# Fitting a minibinder to a thioesterase surface

A glycine sits in a short loop on this thioesterase, with an alanine on either side and little to cover its backbone. Nearby lie a hydrophobic patch and several arginines. This site was the target for a 94-residue minibinder, which a script altered one variant at a time, always starting from the best design so far, called the parent. Every structure and every effect on binding described here was computed, not measured.

Target sequence: MPESPTIVTVDLRWSDLDALRHVNNVQFLRLLEEARIKAFHEWFGPVRRSNGLLVAHAEIDYLDQLHFRGQAVAVHLWVSRVAGASFDTSYELYDSPESDAKLCARALTTQVAFDLTDQKPVRIPDDLREVLDAHSGPPVAMKRRGA

Starting binder: MSIPIPVIELEGLLPLKEELRSQGISVFLIQRSNGDVSVLVDFDASKGIDKSVVFTVKNFDPNSEEDHEKVKRLIADAVEAVKKDPDAEIEIIR

Folding the sequences together gives this model.
């Protein structure tokens, strides 16, 4: 985790819960997506509409159950790999925004810069690359990637 | 409201993708709406090569072993070409 990750709070909804009042595992990815959309809006601003971002890969380690207590969750996220046309986002999901929060998941997604018209990858523009570099940190510690 | 464009995985490519990943090279296959597959071979900036190679395989048949081997060969060729001349600009359309 970098020294200053972006922290996004995301509200839980009762519809996110299973019958045991735990957040369903598939909803973890929805929570991360909501945080990513908010963070990218803040990082890149509203004027970055010429290129799409395709999520080409996702990994998630479920470390603990996420219980509903009427709280928002906190997602810490940062950039952890930049290549010519793609970059990784690293995530930590906590069960609250408080200092005693429990780490519930670690994740990584890969985004590909993409021309929606031609339906093909494109090089990350230099101004976007500068923003990505400003939010960079070491890759989140994933347990293992199987083949 | 983006148009969904599926990223696809080809099981026979997984060993090659894993080997390349350990070298800081990521490979993504993107199925286009017209049946073509765009292949991205992407080099990590941290490895000193800031290159991307994009090529298209027209009329790709996901059930064809021959098409799978063609994609593997094209990926390997792209990697070798960039390694031999990292300063060259390369876009391969097949």
């Amino acid at each position: 985790m970098p020294e200053s990750p972006t922290i996004v709070t995301v509200d839980l909804r009762w519809s996110d819960l299973d019958a045991l009042r735990h957040v369903n595992n598939v909803q973890f990815l929805r929570l991360l997506e909501e945080a990513r959309i908010k963070a990218f809006h803040e990082w890149f601003g509203p004027v970055r509409r010429s290129n799409g971002l395709l999520v080409a890969h996702a990994e998630i380690d479920y470390l603990d159950q996420l219980h509903f207590r009427g709280q928002a969750v906190a997602v810490h996220l940062w950039v952890s790999r930049v290549a010519g046309a793609s970059f990784d986002t690293s995530y930590e999901l906590y069960d609250s925004p408080e200092s005693d929060a429990k780490l519930c998941a670690r994740a990584l997604t890969t985004q590909v810069a993409f021309d929606l018209t031609d339906q093909k990858p494109v090089r990350i523009p230099d101004d976007l690359r500068e923003v990505l570099d400003a939010h960079s940190g070491p890759p989140v510690a994933m347990k293992r990637r199987g083949a | 409201m983006s148009i969904p464009i599926p990223v696809i995985e080809l099981e026979g490519l997984l060993p090659l993708k894993e080997e390349l990943r350990s070298q800081g090279i990521s490979v993504f296959l993107i199925q286009r709406s017209n049946g073509d597959v765009s292949v991205l071979v992407d080099f990590d900036a941290s490895k000193g090569i800031d290159k991307s190679v994009v090529f298209t395989v027209k009329n790709f048949d996901p059930n064809s072993e021959e098409d799978h081997e063609k994609v593997k060969r094209l990926i390997a060729d792209a990697v070798e070409a960039v390694k031999k001349d990292p300063d060259a600009e390369i876009e391969i359309i097949r």

In the starting model, binder D42 hydrogen-bonded to that glycine, target G84, and its neighbours A85 and S86. Binder F28, I30 and L40 covered the hydrophobic patch around target V112, F114 and P121, while binder D44 and D50 formed salt bridges with the arginines.

## Along the glycine loop

The first variant, A45V, was predicted to bind more strongly. The alanine, in a binder loop, already shared a backbone hydrogen bond with target V82. Valine kept that bond and added packing against V82 and A83, so its branched side chain probably covered surface that a methyl group could not reach. This variant became the parent.

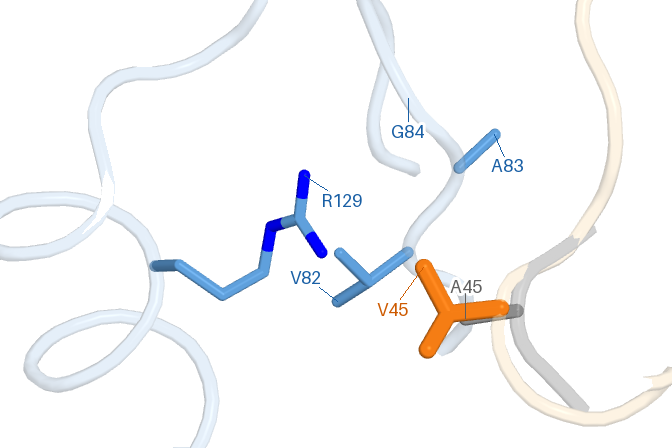
A45V beside target V82, A83, G84 and R129, with the old side chain gray, the new one orange and target residues blue. Each close-up shows one of several predicted models, with close polar atoms joined by dashes; some don't hold up in repeat predictions, and the text doesn't count them.

Compared with the parent, M1H/V7M/D42K/F43Y showed a large loss of predicted affinity. Binder M1 had rested on target L116, V7 on target L54 and A56, and both D42 and the F43 backbone had bonded to the glycine loop. The variant could not be placed reliably, so its contacts were unknown. Lysine at 42 was a natural suspect because it cannot accept hydrogen bonds as aspartate does, but it was not tested alone.

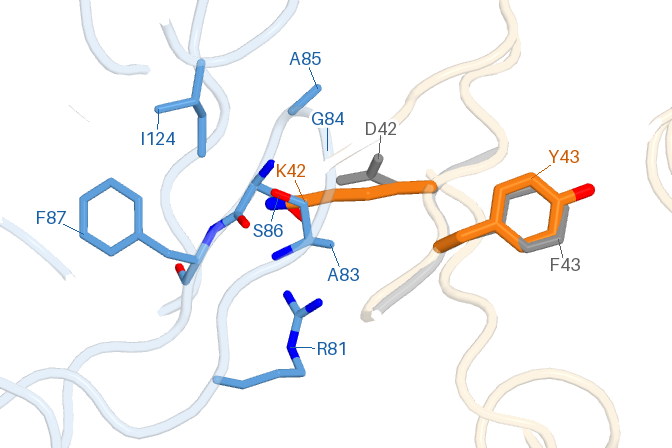
D42K and F43Y, laid onto the parent's pose, with target R81, A83, G84, A85, S86, F87 and I124.

Placed in the parent, S38N/K51R/S52A/A78V shifted modelled binding favorably. On the binder's second strand, N38 reached a hydrogen bond to the backbone of target Q119, which serine had only grazed. On the third, position 52 traded a hydrogen bond to target A85 for packing on G84 and A85. Binder residue 51 still only brushed the loop, and 78 had no lasting contact. Elsewhere, binder I3 gained contact with target L116, while R32 and S33 lost interactions with target Q119. All four substitutions were carried forward, their separate contributions unresolved.

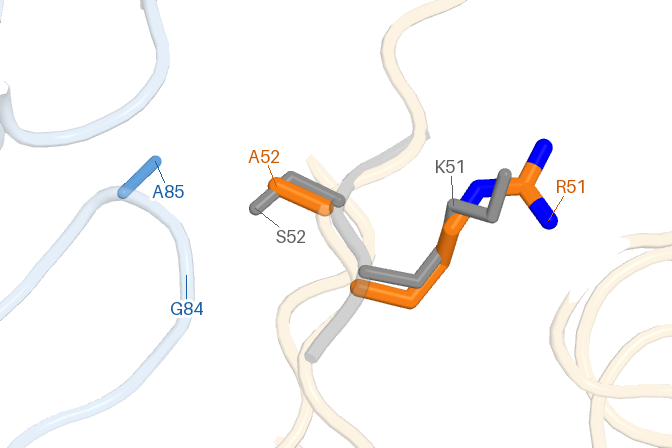
S52A and K51R next to target G84 and A85.

## Around target Q119 and F114

For R32K, the takeaway was that predicted binding held steady. Arginine, on the binder's first strand, had skimmed target D118 and Q119. Lysine settled against Q119, while binder I3 slipped off target L116. The parent was kept.

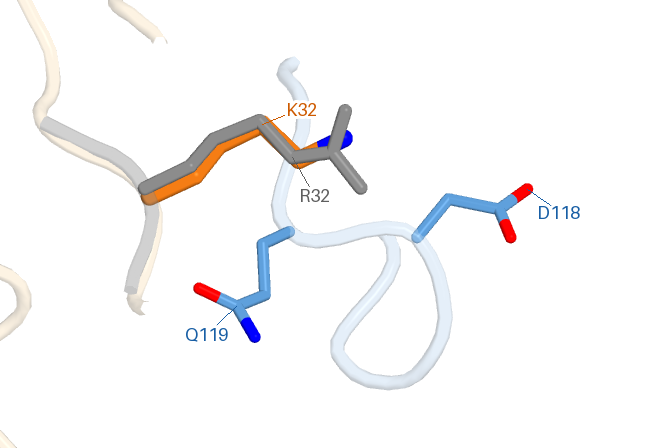
R32K near target D118 and Q119.

I5V/I8L/R32K/A81K made binding stronger, according to the prediction. Binder loop position 5 moved from target L54 to F114, and K32 again lay against target Q119. Binder positions 8 and 81 had no regular contact before or after. Since R32K alone had been neutral, the gain presumably needed at least one of the others, perhaps valine meeting the aromatic ring. This variant became the parent.

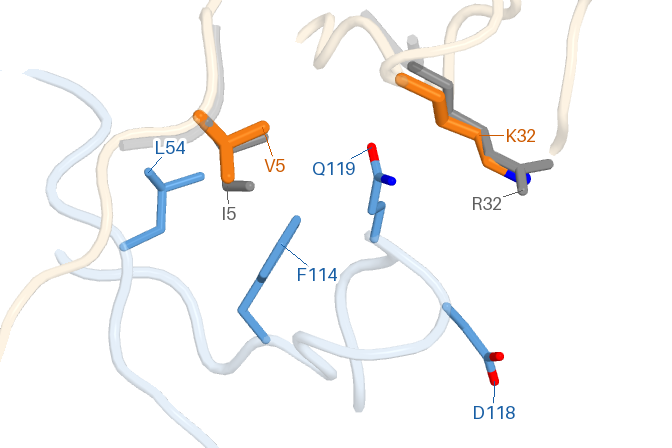
I5V and R32K with target L54, F114, D118 and Q119.

Against this parent, S33E showed essentially no change in computed affinity. The binder's loop serine had regained its hydrogen bonds to target Q119 in the parent's model. Glutamate kept the one made through the binder backbone and replaced the side-chain bond with packing. The trade appeared even and was not adopted.

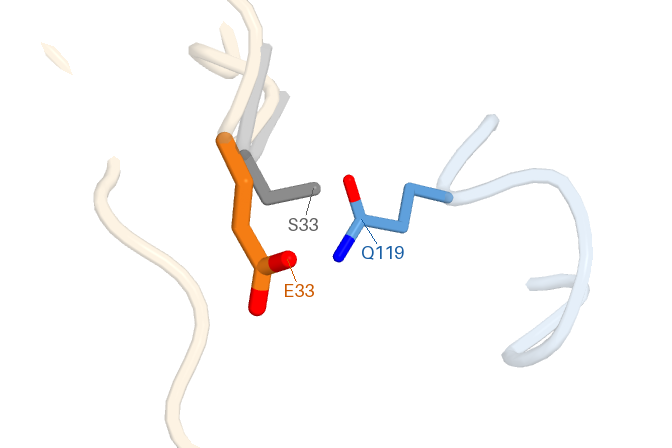
S33E beside target Q119.

## The binder's helices

Introducing K83F shifted predicted binding unfavorably. This position on the binder's second helix had no consistent contact with the target as either lysine or phenylalanine, so the contacts did not explain the decline.

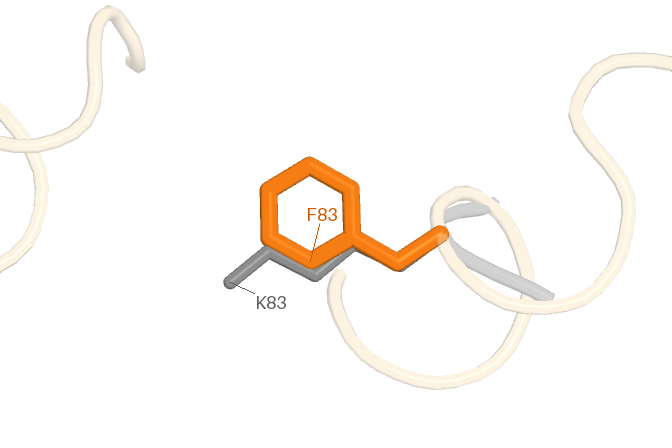
K83F on the binder, with no target residue close enough to draw.

With G12S, in the binder's first helix, modelled binding held about level. Neither residue engaged the target in a sustained way. Binder V5 picked up target V55 while binder I3 let go of target L116, and the parent stayed unchanged.

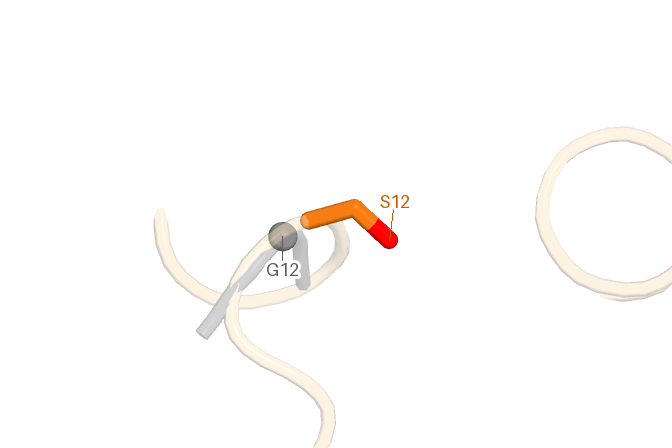
G12S on the binder, with no target residue near enough to show.

## The central strands and their surroundings

L40K was predicted to make binding much weaker. Leucine, on the binder's second strand, had nestled among target A85, V112 and P121, and with lysine no dependable bound arrangement emerged. The likely reason was the cost of taking a charge out of water and putting it among nonpolar side chains.

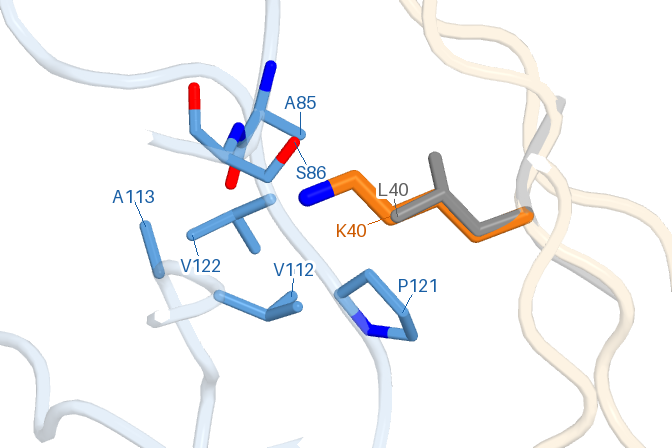
L40K, laid onto the parent's pose, with target A85, S86, V112, A113, P121 and V122.

Relative to the parent, R21G/I30L/D50E/A52S lost predicted affinity. Glycine removed a positive binder charge near target R81, which in principle should have eased repulsion. But leucine at 30 touched only target P121, where isoleucine had also reached L54 and F114. Binder E50 kept the salt bridges to target R123 and R129 and leaned on R129, yet came close to the negatively charged D126. Binder S52 packed as alanine had. Thinner packing or the new repulsion could each have contributed.

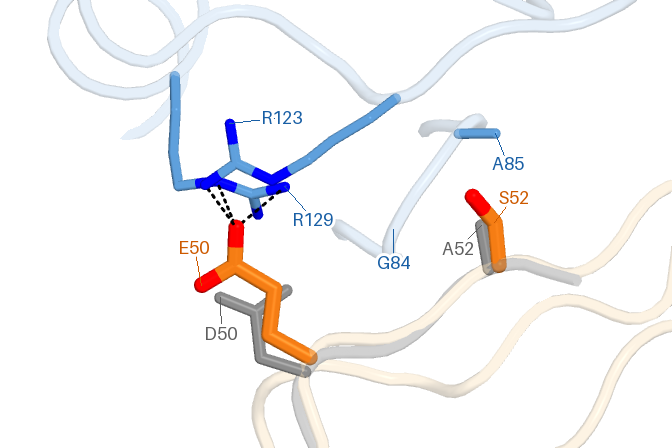
D50E and A52S with target G84, A85, R123 and R129.

Putting I30F/D42I/F43L/V54W into the parent shifted computed binding sharply for the worse, and left no trustworthy pose. Binder I30 and V54 had both rested on target P121, and large rings may not have fitted there. Isoleucine at 42 also could not reproduce aspartate's hydrogen bonds to the glycine loop, beside the backbone bond made by binder F43. The blame could not be divided among the four.

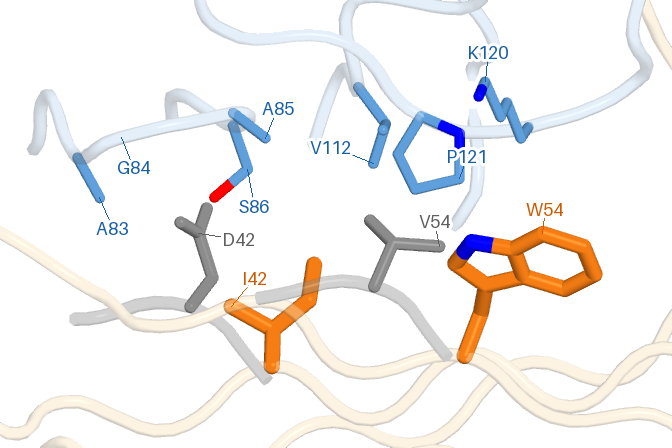
D42I and V54W with target A83, G84, A85, S86, V112, K120 and P121.

The verdict on N38Y/L40V/F43L/D50A was that predicted binding deteriorated greatly. Binder Y38 lay along target Q119, K120 and P121 but gave up asparagine's hydrogen bond. The shorter V40 kept target P121 while losing A85 and V112, and A50 exchanged the salt bridges for a touch on target A83. The backbone bonds from binder 43 to target G84 and from binder V45 to target V82 also went, as did binder I30's contact with P121. Binder F28 gained target S86, but the interface seemed to have loosened broadly.

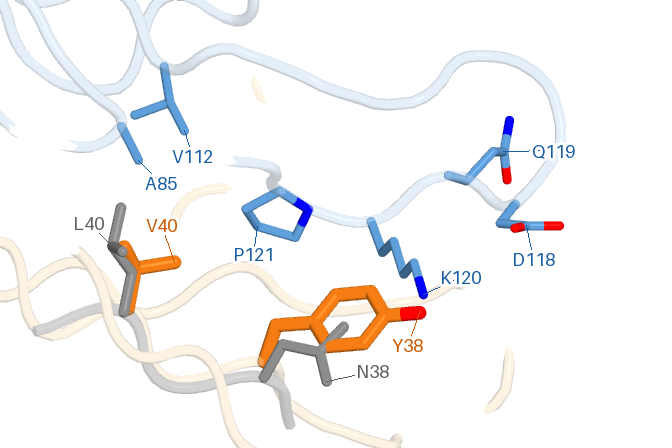
N38Y and L40V with target A85, V112, D118, Q119, K120 and P121.

E66A made no real difference to predicted binding. The position, on the binder's second helix, had no stable contact with the target with or without its charge. The substitution was not kept.

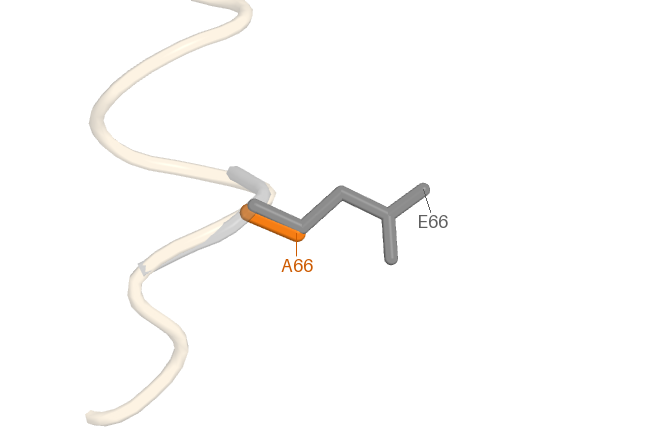
E66A on the binder, with no target residue within drawing range.

The binder carrying I30E had lower modelled affinity than the parent. Isoleucine on the first strand had spanned target L54, F114 and P121, whereas glutamate only grazed F114. Nearby, binder F28 lost its contact with target V112. A carboxylate was probably a poor match for so oily a surface.

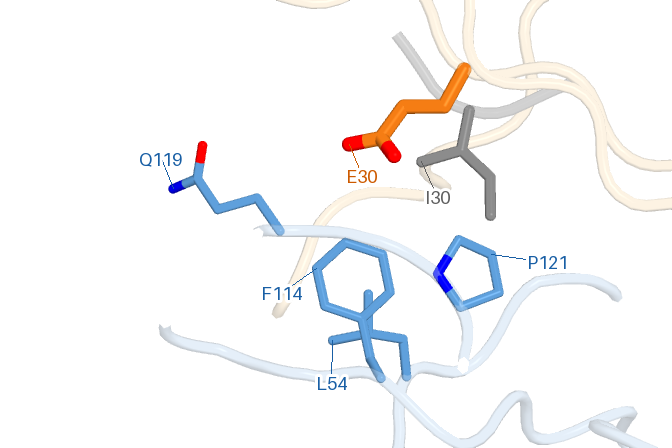
I30E with target L54, F114, Q119 and P121.

## The polar contacts and the rim

D42N moved predicted binding in an unfavorable direction. Asparagine, on the binder's second strand, still hydrogen-bonded to the backbone of target G84 and A85 and to the S86 side chain. However, it lost the bond to the S86 backbone and the packing against A83 and G84. The two residues are almost the same size, which suggested that the loop's backbone NH groups preferred a charged group able to accept hydrogen bonds on both oxygens.

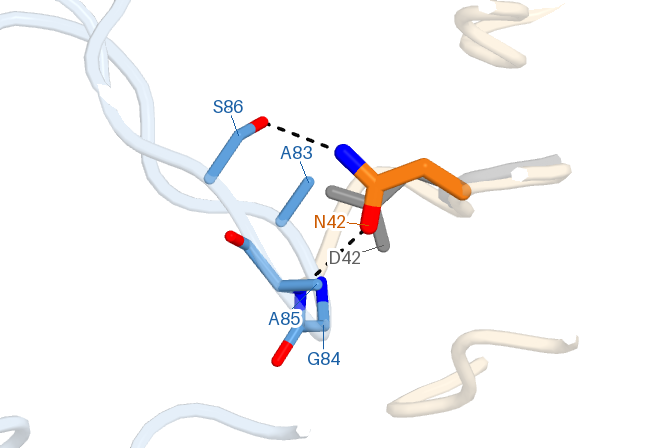
D42N against target A83, G84, A85 and S86.

For I92K, expected binding stayed about where it was. Neither side chain at this loop position near the binder's C-terminus made a persistent contact with the target, and the parent was retained.

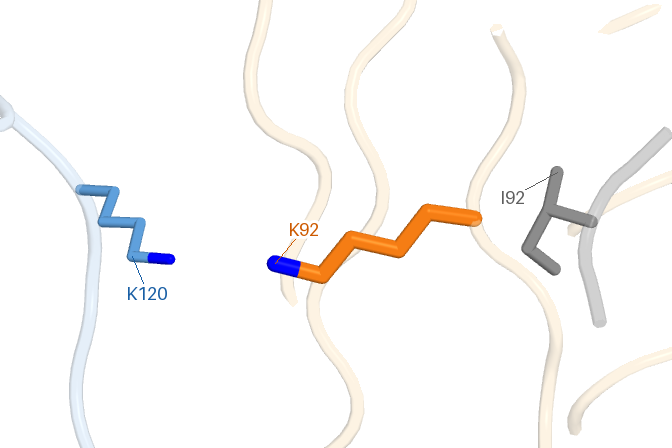
I92K with target K120, the old binder laid onto the new pose.

By the prediction, V5L/F28V/F43H/D50F made binding far weaker. Binder residue 5 left target F114, the smaller V28 no longer reached target T110, and H43 lost the backbone bond to target G84. Binder F50 lay against target G84, R123 and R129, but a neutral ring cannot form salt bridges. The whole binder shifted, gaining a hydrogen bond from its S26 to target R81 while its V45 and A52 lost some packing. No single cause could be separated out.

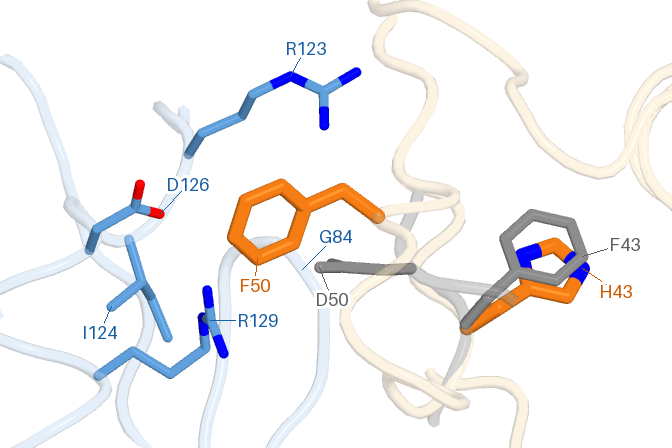
D50F and F43H with target G84, R123, I124, D126 and R129.

Next to the parent, N38Y/L40Y/F43L/D50W showed a steep drop in predicted affinity, and its position on the target was too uncertain to read contacts from. Bulky aromatics had replaced the binder's hydrogen-bond partner for target Q119, its leucine against target V112 and its aspartate by the arginines. Crowding and lost charge pairing were both plausible causes.

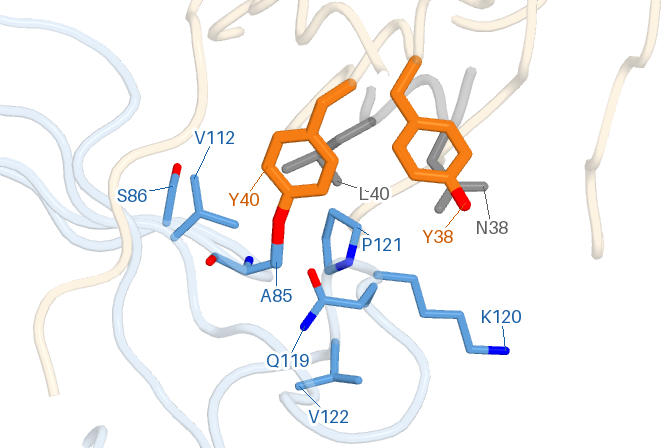
L40Y and N38Y with target A85, S86, V112, Q119, K120, P121 and V122.

## The whole interface

The best design was I5V/I8L/R32K/S38N/A45V/K51R/S52A/A78V/A81K. It was predicted to bind far better than the starting binder, with a confidently modelled interface.

Final binder: MSIPVPVLELEGLLPLKEELRSQGISVFLIQKSNGDVNVLVDFDVSKGIDRAVVFTVKNFDPNSEEDHEKVKRLIADVVEKVKKDPDAEIEIIR

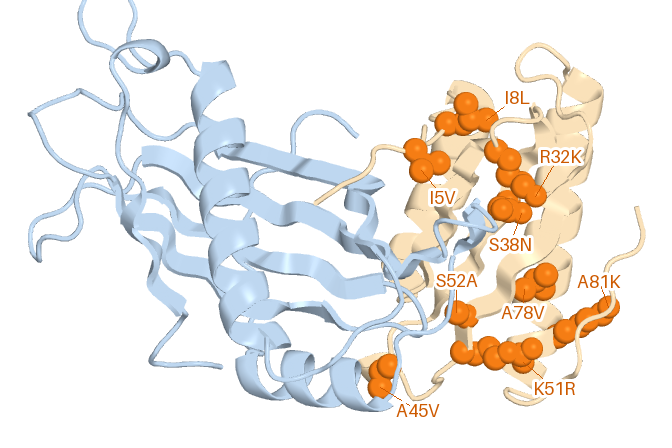
The final complex, with the target pale blue, the binder pale orange and side chains that differ from the start as orange spheres.

The predictions favored a binder that met the glycine loop with hydrogen bonds and the neighbouring patch with nonpolar side chains. Single substitutions gave the clearest evidence: aspartate at binder 42 for target G84 to S86, valine at 45 for target V82 and A83, leucine at 40 for target A85, V112 and P121, and isoleucine at 30 for target L54, F114 and P121.

Other preferences were less certain, because those positions changed only in groups. The favored binder had F28 and V54 on the hydrophobic patch, V5 on target F114, N38 bonded to target Q119, A52 and the F43 backbone against the glycine loop, and D50 paired with target R123 and R129. Binder positions 12, 32, 33, 66 and 92 tolerated the substitutions tried.

The predictions argued against putting a charge at binder 30 or 40, removing the charge at 42, or using phenylalanine at 83. They also disfavored every combination that replaced F43 or D50, including those that brought large rings into the interface.